The target is a pyridoxamine 5'-phosphate oxidase N-terminal domain-containing protein from a Deltaproteobacteria bacterium.

Target sequence: MVKLTQEMKDLVGRAEVAKVLATINPDGTPNVGPKMSTHVLDDGSLAYAEVTAKHHYENVKRDPRVAIAVVDWAGRAGFRFIGEAEIHESGELYDLEASRLPPEWKPRAAVRVKVSEVHSLSGPQAGERIL

Starting binder, a 94-residue minibinder: MALAEALVDLWEYLKVDPNDPKEAKKQLKEILKYAKKARKEAKKVGSKEAYKLMTLLIKAFKKGGITEPVVAAAYDQVWEILEEDPDYKALLAQ

Modelled complex:
């Protein structure tokens, strides 16, 4: 598990920055779509809530390998986080993620992504693994 | 088609702009407008999922306004419903 830099955490924490999740479909093709609720959980993890819990939720239940791309096009900054998803349907992480939402919005799950690699998506190191 | 169109309209306003409170106020007004339209259309076509989601969104935004975690989660939820909506898929095929 890597230690995220402050620059990485700051970019993830910016609301206007695009956050895209990739998961693995049953046939091995990628499922890619926005997961704007993605945020920093701790020094080595990102988290998001699954409320409607559609394809991404079912995919990570079967295969926990995920990627998250975070891109600020205007600021010319971006990172790709590679990791494994942990699904929490109750407990501390679930309660923490549910507390970020109105009480009526009972998420299906909280998902922790344990980051194992970080790649730069900008500048001279674009495409390179930097952690 | 009317439900899918209302969801697309709502989805376009589920963005956070922390730098301009006047734009945030306009954004809230538009979010409520299109969420209410989408709920009405969901009732017409019998979409219980969309109706329930719109009811939750309207209540949350009326009570708490625009906050970053709520807007982001709403964006994700509306996208996930929309991406599987046959009427939306038909719209894209035109």
């Amino acid at each position: 598990m890597v230690k995220l830099t402050q620059e990485m955490k700051d970019l993830v924490g910016r609301a206007e920055v695009a956050k895209v999740l990739a998961t693995i479909n049953p046939d091995g093709t990628p499922n890619v779509g926005p997961k704007m609720s993605t945020h920093v959980l701790d020094d080595g993890s990102l988290a998001y809530a699954e409320v409607t819990a559609k394809h991404h939720y079912e995919n990570v239940k079967r295969d926990p390998r995920v990627a998250i791309a975070v891109v600020d096009w205007a600021g010319r900054a971006g990172f790709r986080f590679i990791g494994e998803a942990e699904i929490h349907e109750s407990g501390e992480l679930y309660d923490l993620e549910a507390s970020r939402l109105p009480p009526e919005w009972k998420p299906r799950a909280a998902v922790r992504v344990k980051v194992s690699e970080v790649h730069s998506l900008s500048g001279p190191q674009a495409g390179e693994r930097i952690l | 088609m009317a439900l899918a169109e209302a969801l697309v309209d709502l989805w376009e306003y589920l963005k956070v702009d922390p730098n301009d409170p006047k734009e945030a106020k306009k954004q809230l007004k538009e979010i409520l407008k299109y969420a209410k339209k989408a709920r009405k259309e969901a009732k017409k076509v019998g979409s219980k999922e969309a109706y329930k989601l719109m009811t939750l969104l309207i209540k949350a935004f009326k009570k708490g306004g625009i906050t970053e975690p709520v807007v982001a989660a709403a964006y994700d939820q509306v996208w996930e419903i929309l991406e599987e909506d046959p009427d939306y898929k038909a719209l894209l095929a035109q």

The site consists mostly of loops, including target A15, K35–S37, V51–K54 and L101–W105, with P34 on a strand and H55 and R100 in helices. The binder meets it mainly through helices 3 and 4. All structures and outcomes are computed, and none has been measured experimentally.

## Trial 1

The L56→N + P69→K + E83→T + E84→N variant's affinity is estimated to be lower than the starting design's. Binder N56 loses contact with target E104, K69 brings positive charge near target R100, and N84 gives up the salt bridge to target K54. Charge repulsion may contribute, but no mutation is isolated.

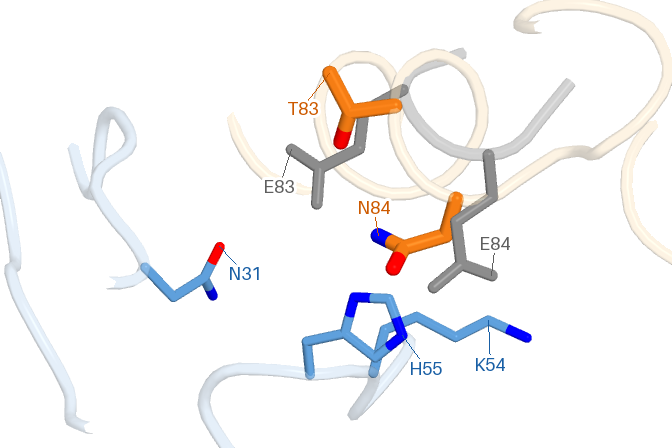
E84→N and E83→T near target N31, K54 and H55, with old side chains gray, new ones orange and target residues blue. Only one of the repeated predictions is pictured each time, with dashes for its possible hydrogen bonds; the discussion ignores those that don't recur across predictions.

## Trial 2

E49→D + A60→G + A74→Q is predicted to render the binder far less potent, and no reliable complex emerges. In helix 3, binder E49 originally pairs with target K54, and A60 rests against target P102 and W105. Glycine may loosen that helix, while glutamine may crowd position 74, near target W105.

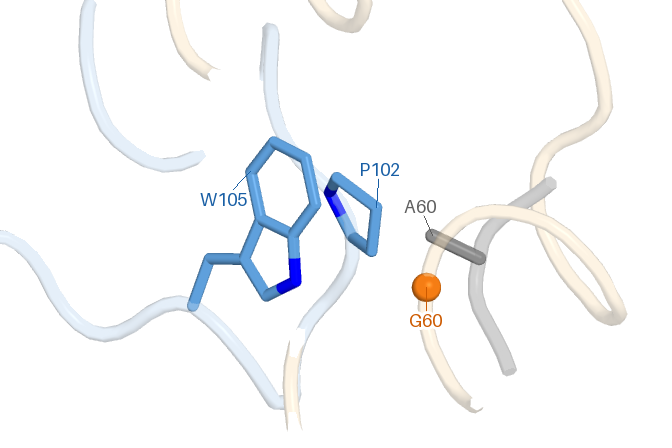
A60→G beside target P102 and W105.

## Trial 3

The W79→Y variant is expected to keep about the same affinity. Either aromatic ring on helix 4 lies against target P34, so the smaller one appears sufficient. The starting design remains the best design so far.

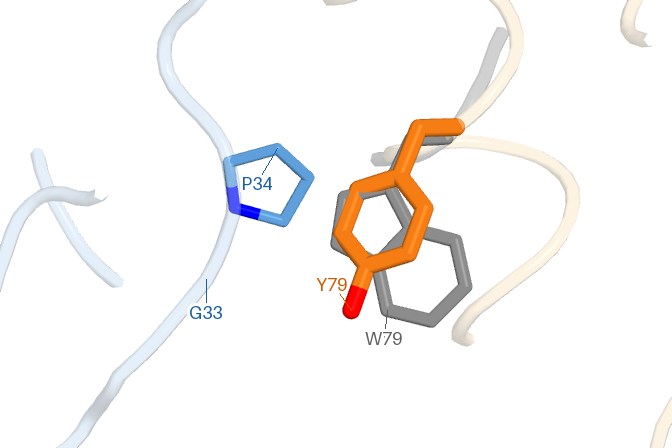
W79→Y beside target G33 and P34.

## Trial 4

Against the best design so far, L57→E + A60→Q + A72→L + E84→I is predicted to leave a poorer binder, whose placement is uncertain. Binder L57 and A60 normally cover target W105, an aromatic surface that probably suits polar replacements poorly. Isoleucine also cannot reproduce binder E84's hydrogen bond to target H55.

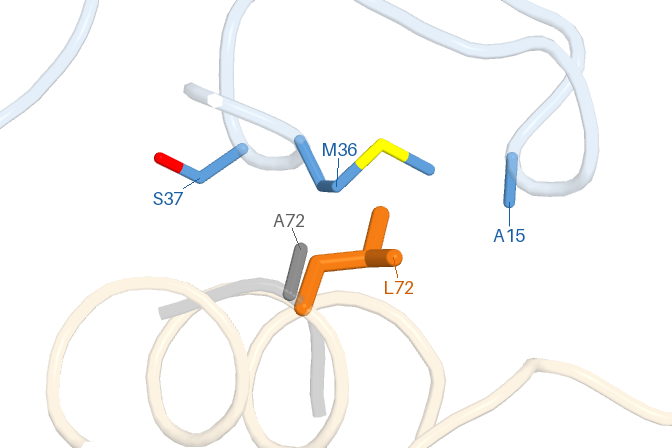
A72→L near target A15, M36 and S37.

## Trial 5

The V16→L + L56→K + E68→D + E80→D variant's estimated affinity is close to that of the best design so far. Binder L16 loses contact with target A15, and D68 loses the hydrogen bond to that residue's backbone. Binder K56 still touches target W105, while D80 keeps the hydrogen bond to target T52 but not the salt bridge to K35. These losses do not explain the unchanged outcome.

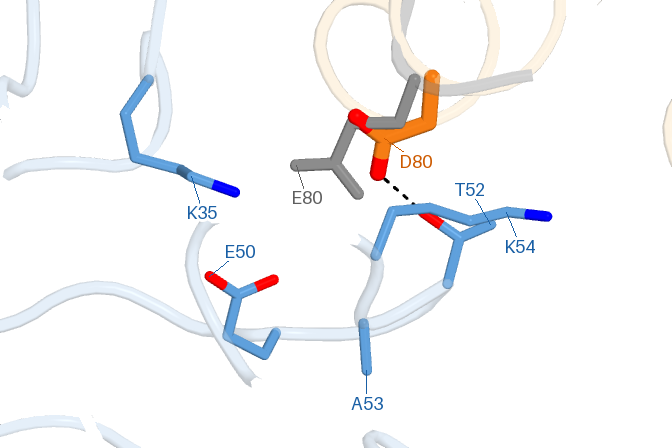
E80→D among target K35, E50, T52, A53 and K54.

## Trial 6

In the model, V16→R + Y75→M + D76→M + Q77→N renders the binder much less potent, with no dependable binding arrangement. Binder Y75 ordinarily contacts target P34 and M36, while D76 hydrogen-bonds to the backbone of target M36 and S37 and to the S37 side chain. Methionine cannot replace that carboxylate network, a plausible but unisolated cause.

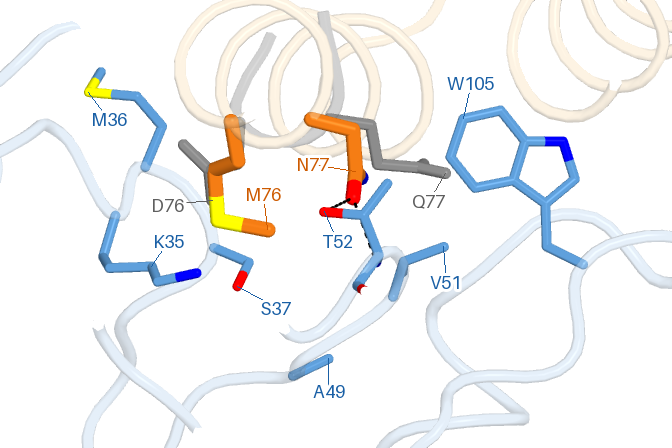
D76→M and Q77→N with target K35, M36, S37, A49, V51, T52 and W105.

## Trial 7

The D76→W + Q77→M + E80→N variant is expected to lose much of its affinity and again has no credible placement. Tryptophan puts a bulky ring where binder D76 meets the target backbone, and N80 lacks the charge to pair with target K35. The loss of D76, shared with trial 6, suggests that this aspartate is an anchor.

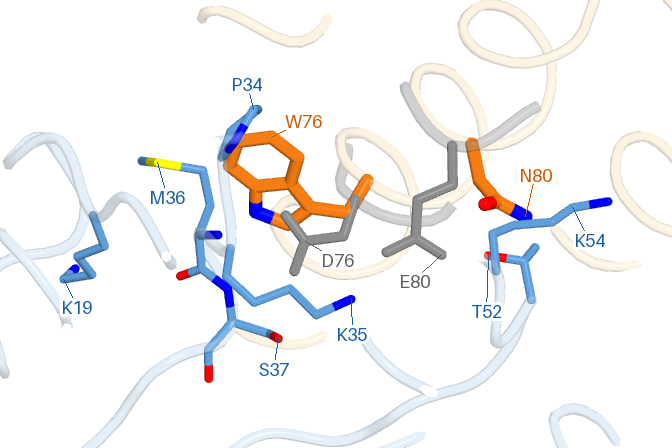
D76→W and E80→N laid onto the earlier design's pose, with target K19, P34, K35, M36, S37, T52 and K54.

## Trial 8

Against the best design so far, L57→V + A72→L + Q77→T + E83→Q is predicted to leave binding essentially unchanged. Binder V57 preserves a nonpolar contact with target W105, and L72 reaches target A15 as well as M36 and S37. Binder T77 retains target V51 and T52 but loses W105. Leucine at 72 therefore seems unlikely to explain trial 4 by itself.

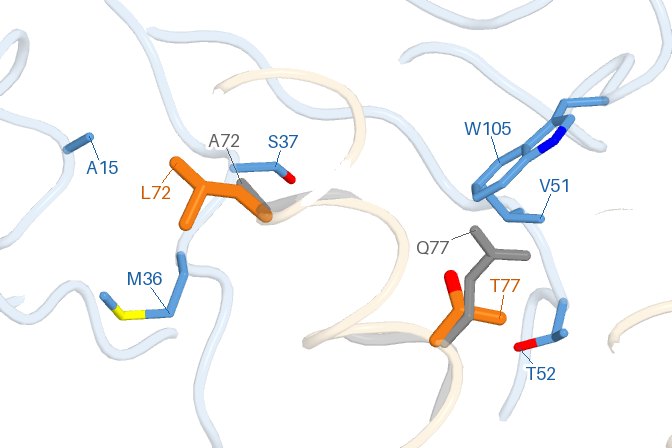
A72→L and Q77→T with target A15, M36, S37, V51, T52 and W105.

## Trial 9

The A72→G variant's affinity is estimated to be near that of the best design so far. Without the methyl group, this helix 4 position only grazes target M36 and S37, so that contact probably contributes little.

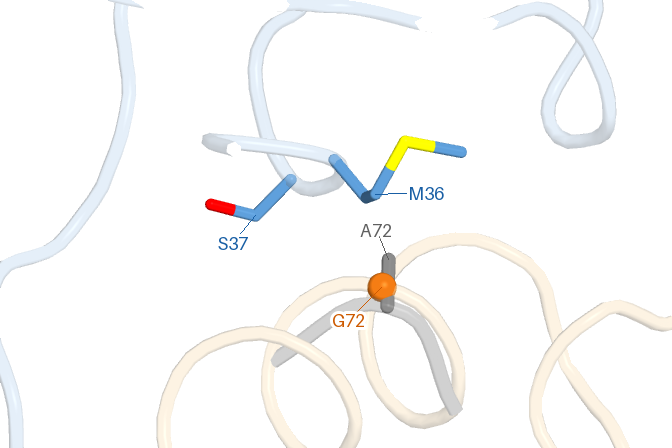
A72→G beside target M36 and S37.

## Trial 10

E84→D is predicted to render the binder more potent, and it is carried forward. The shorter acid on helix 4 keeps its hydrogen bond and packing with target H55 but loses the salt bridge to K54. The contacts do not explain the gain, although a less flexible side chain may cost less to hold in place.

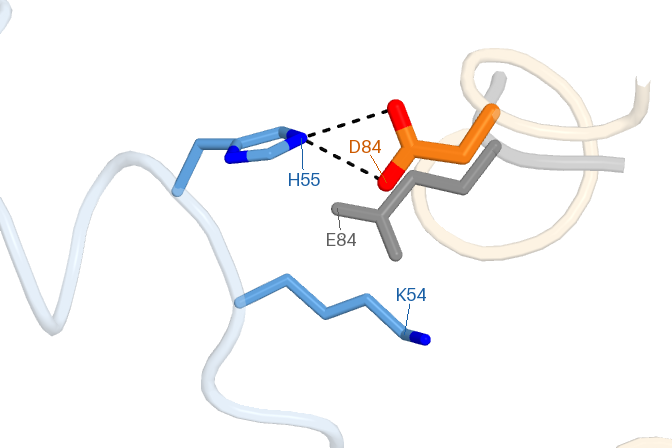
E84→D beside target K54 and H55.

## Trial 11

The W79→Y variant, now made alongside binder D84, is expected to keep the affinity of the best design so far. Tyrosine again takes over tryptophan's contact with target P34, and the mutation is not retained.

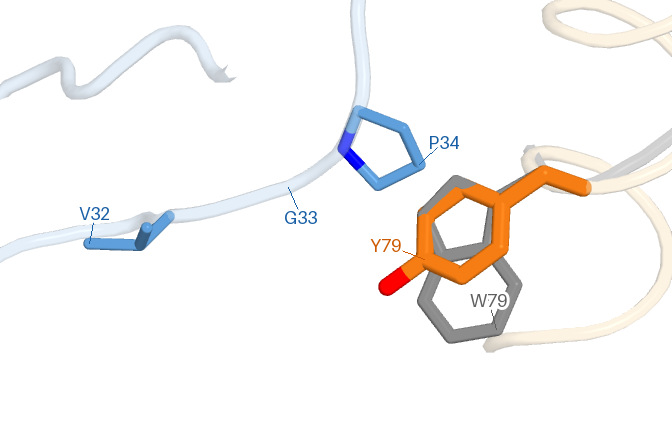
W79→Y near target V32, G33 and P34.

## Trial 12

Against the best design so far, V70→Q is predicted to leave a poorer binder. Valine on helix 4 touches target P102 and W105, whereas glutamine keeps only P102. Binder A60 and A73 also lose W105, although L53 gains it and Q77 forms hydrogen bonds with target T52. In this background, the polar side chain may disturb the packing around the target tryptophan.

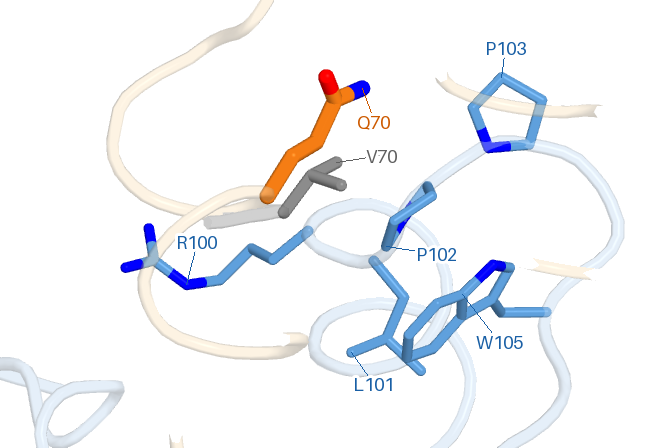
V70→Q with target R100, L101, P102, P103 and W105.

## Trial 13

The E80→K variant's affinity is estimated to be far below that of the best design so far. The reversed charge on helix 4 forms a salt bridge with target E50 but now sits near the positive K35, and the hydrogen bond from this position to target T52 disappears. Binder A60 and Q77 also lose target W105. Repulsion by K35 and the shifted packing probably outweigh the new pairing.

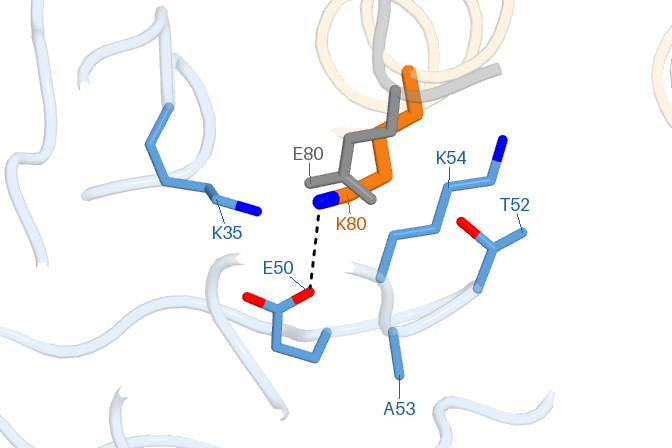
E80→K among target K35, E50, T52, A53 and K54.

## Trial 14

L56→A + L57→V + A72→W + W79→V is computed to render the binder far less potent. Binder A56 and V57 still touch target W105, V79 still meets target P34, and W72 adds a hydrogen bond to the target A15 backbone. Binder A56 loses target E104, however, and Q77 loses W105. Thinner coverage of W105 and P34, or crowding at 72, could account for the decline.

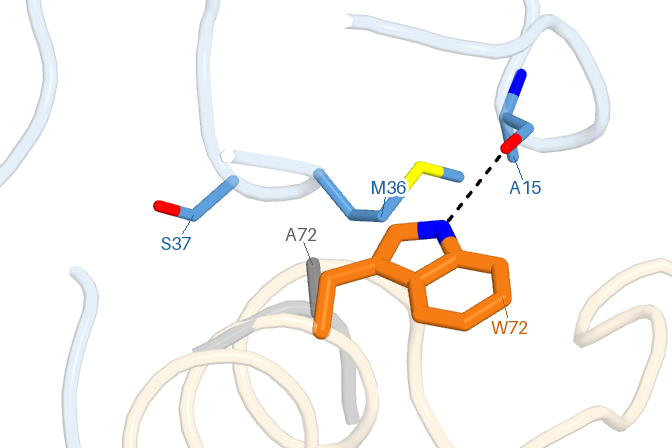
A72→W near target A15, M36 and S37.

## Trial 15

The L53→Y + Q77→M + W79→Y variant is expected to gain affinity, and all three mutations are carried forward. Binder Y53 on helix 3 reaches target T52, where leucine made no lasting contact. Binder M77 keeps glutamine's contacts with target V51, T52 and W105 using a less polar side chain, and Y79 touches target G33 as well as P34. Since W79→Y alone is neutral, the gain probably involves the other mutations or the combination.

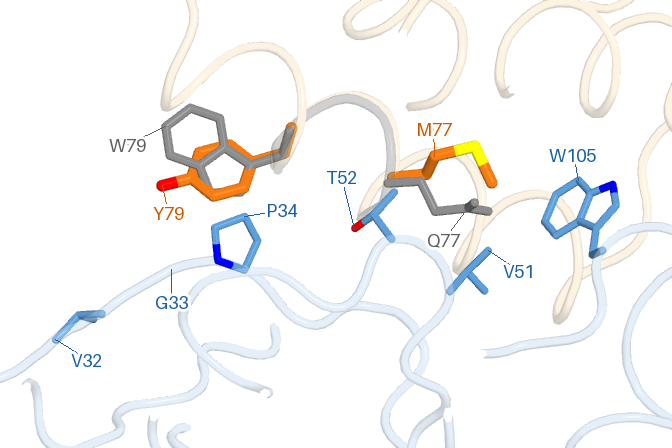
Q77→M and W79→Y with target V32, G33, P34, V51, T52 and W105.

## Trial 16

Against the best design so far, D9→A + K15→A + V70→Q + E80→D is predicted to leave a better binder, and the set is retained. In helix 1, binder A9 makes no stable contact and binder A15 only brushes target E16. Binder Q70 trades target W105 for packing and a backbone hydrogen bond with L101, contacts absent in trial 12. Binder D80 keeps the salt bridge to target K35 but loses the hydrogen bond to T52. Glutamine's value appears to depend on its surroundings, and no single mutation can be credited.

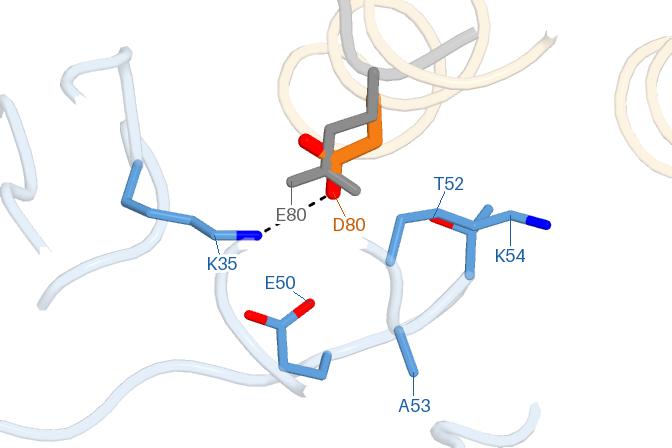
E80→D among target K35, E50, T52, A53 and K54.

## Final design

The best design overall carries D9→A + K15→A + L53→Y + V70→Q + Q77→M + W79→Y + E80→D + E84→D. It is predicted to bind far better than the starting design, with a confidently modelled interface.

Final sequence: MALAEALVALWEYLAVDPNDPKEAKKQLKEILKYAKKARKEAKKVGSKEAYKYMTLLIKAFKKGGITEPQVAAAYDMVYDILEDDPDYKALLAQ

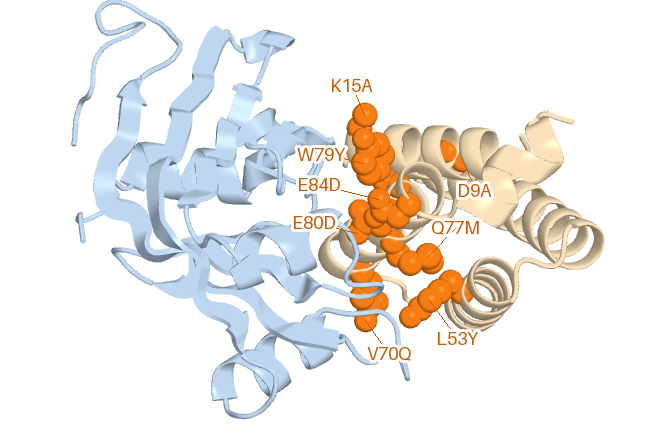
The whole final complex, with the target pale blue, the binder pale orange and side chains that differ from the start as orange spheres.

## What the target wants

The predictions favor three acids along binder helix 4. D76 hydrogen-bonds to target M36 and S37, aspartate or glutamate at 80 faces target K35, and aspartate at 84 bonds to target H55. Aromatic rings at binder 75 and 79 cover target P34, while L56 and M77 provide nonpolar contact with target W105, and Y53 meets target V51 and T52. At the edges, binder E49 and K59 pair with target K54 and E104. Binder 70 sits against target P102, with glutamine favored only in the combination where it also bonds to the L101 backbone. Position 72 tolerates glycine, alanine or leucine.

The clearest change to avoid is lysine at binder 80. Combined mutations give less certain warnings against replacing D76 with hydrophobic residues, placing lysine near target R100, introducing polar side chains at 57 and 60, and shrinking several side chains over target W105 and P34 at once.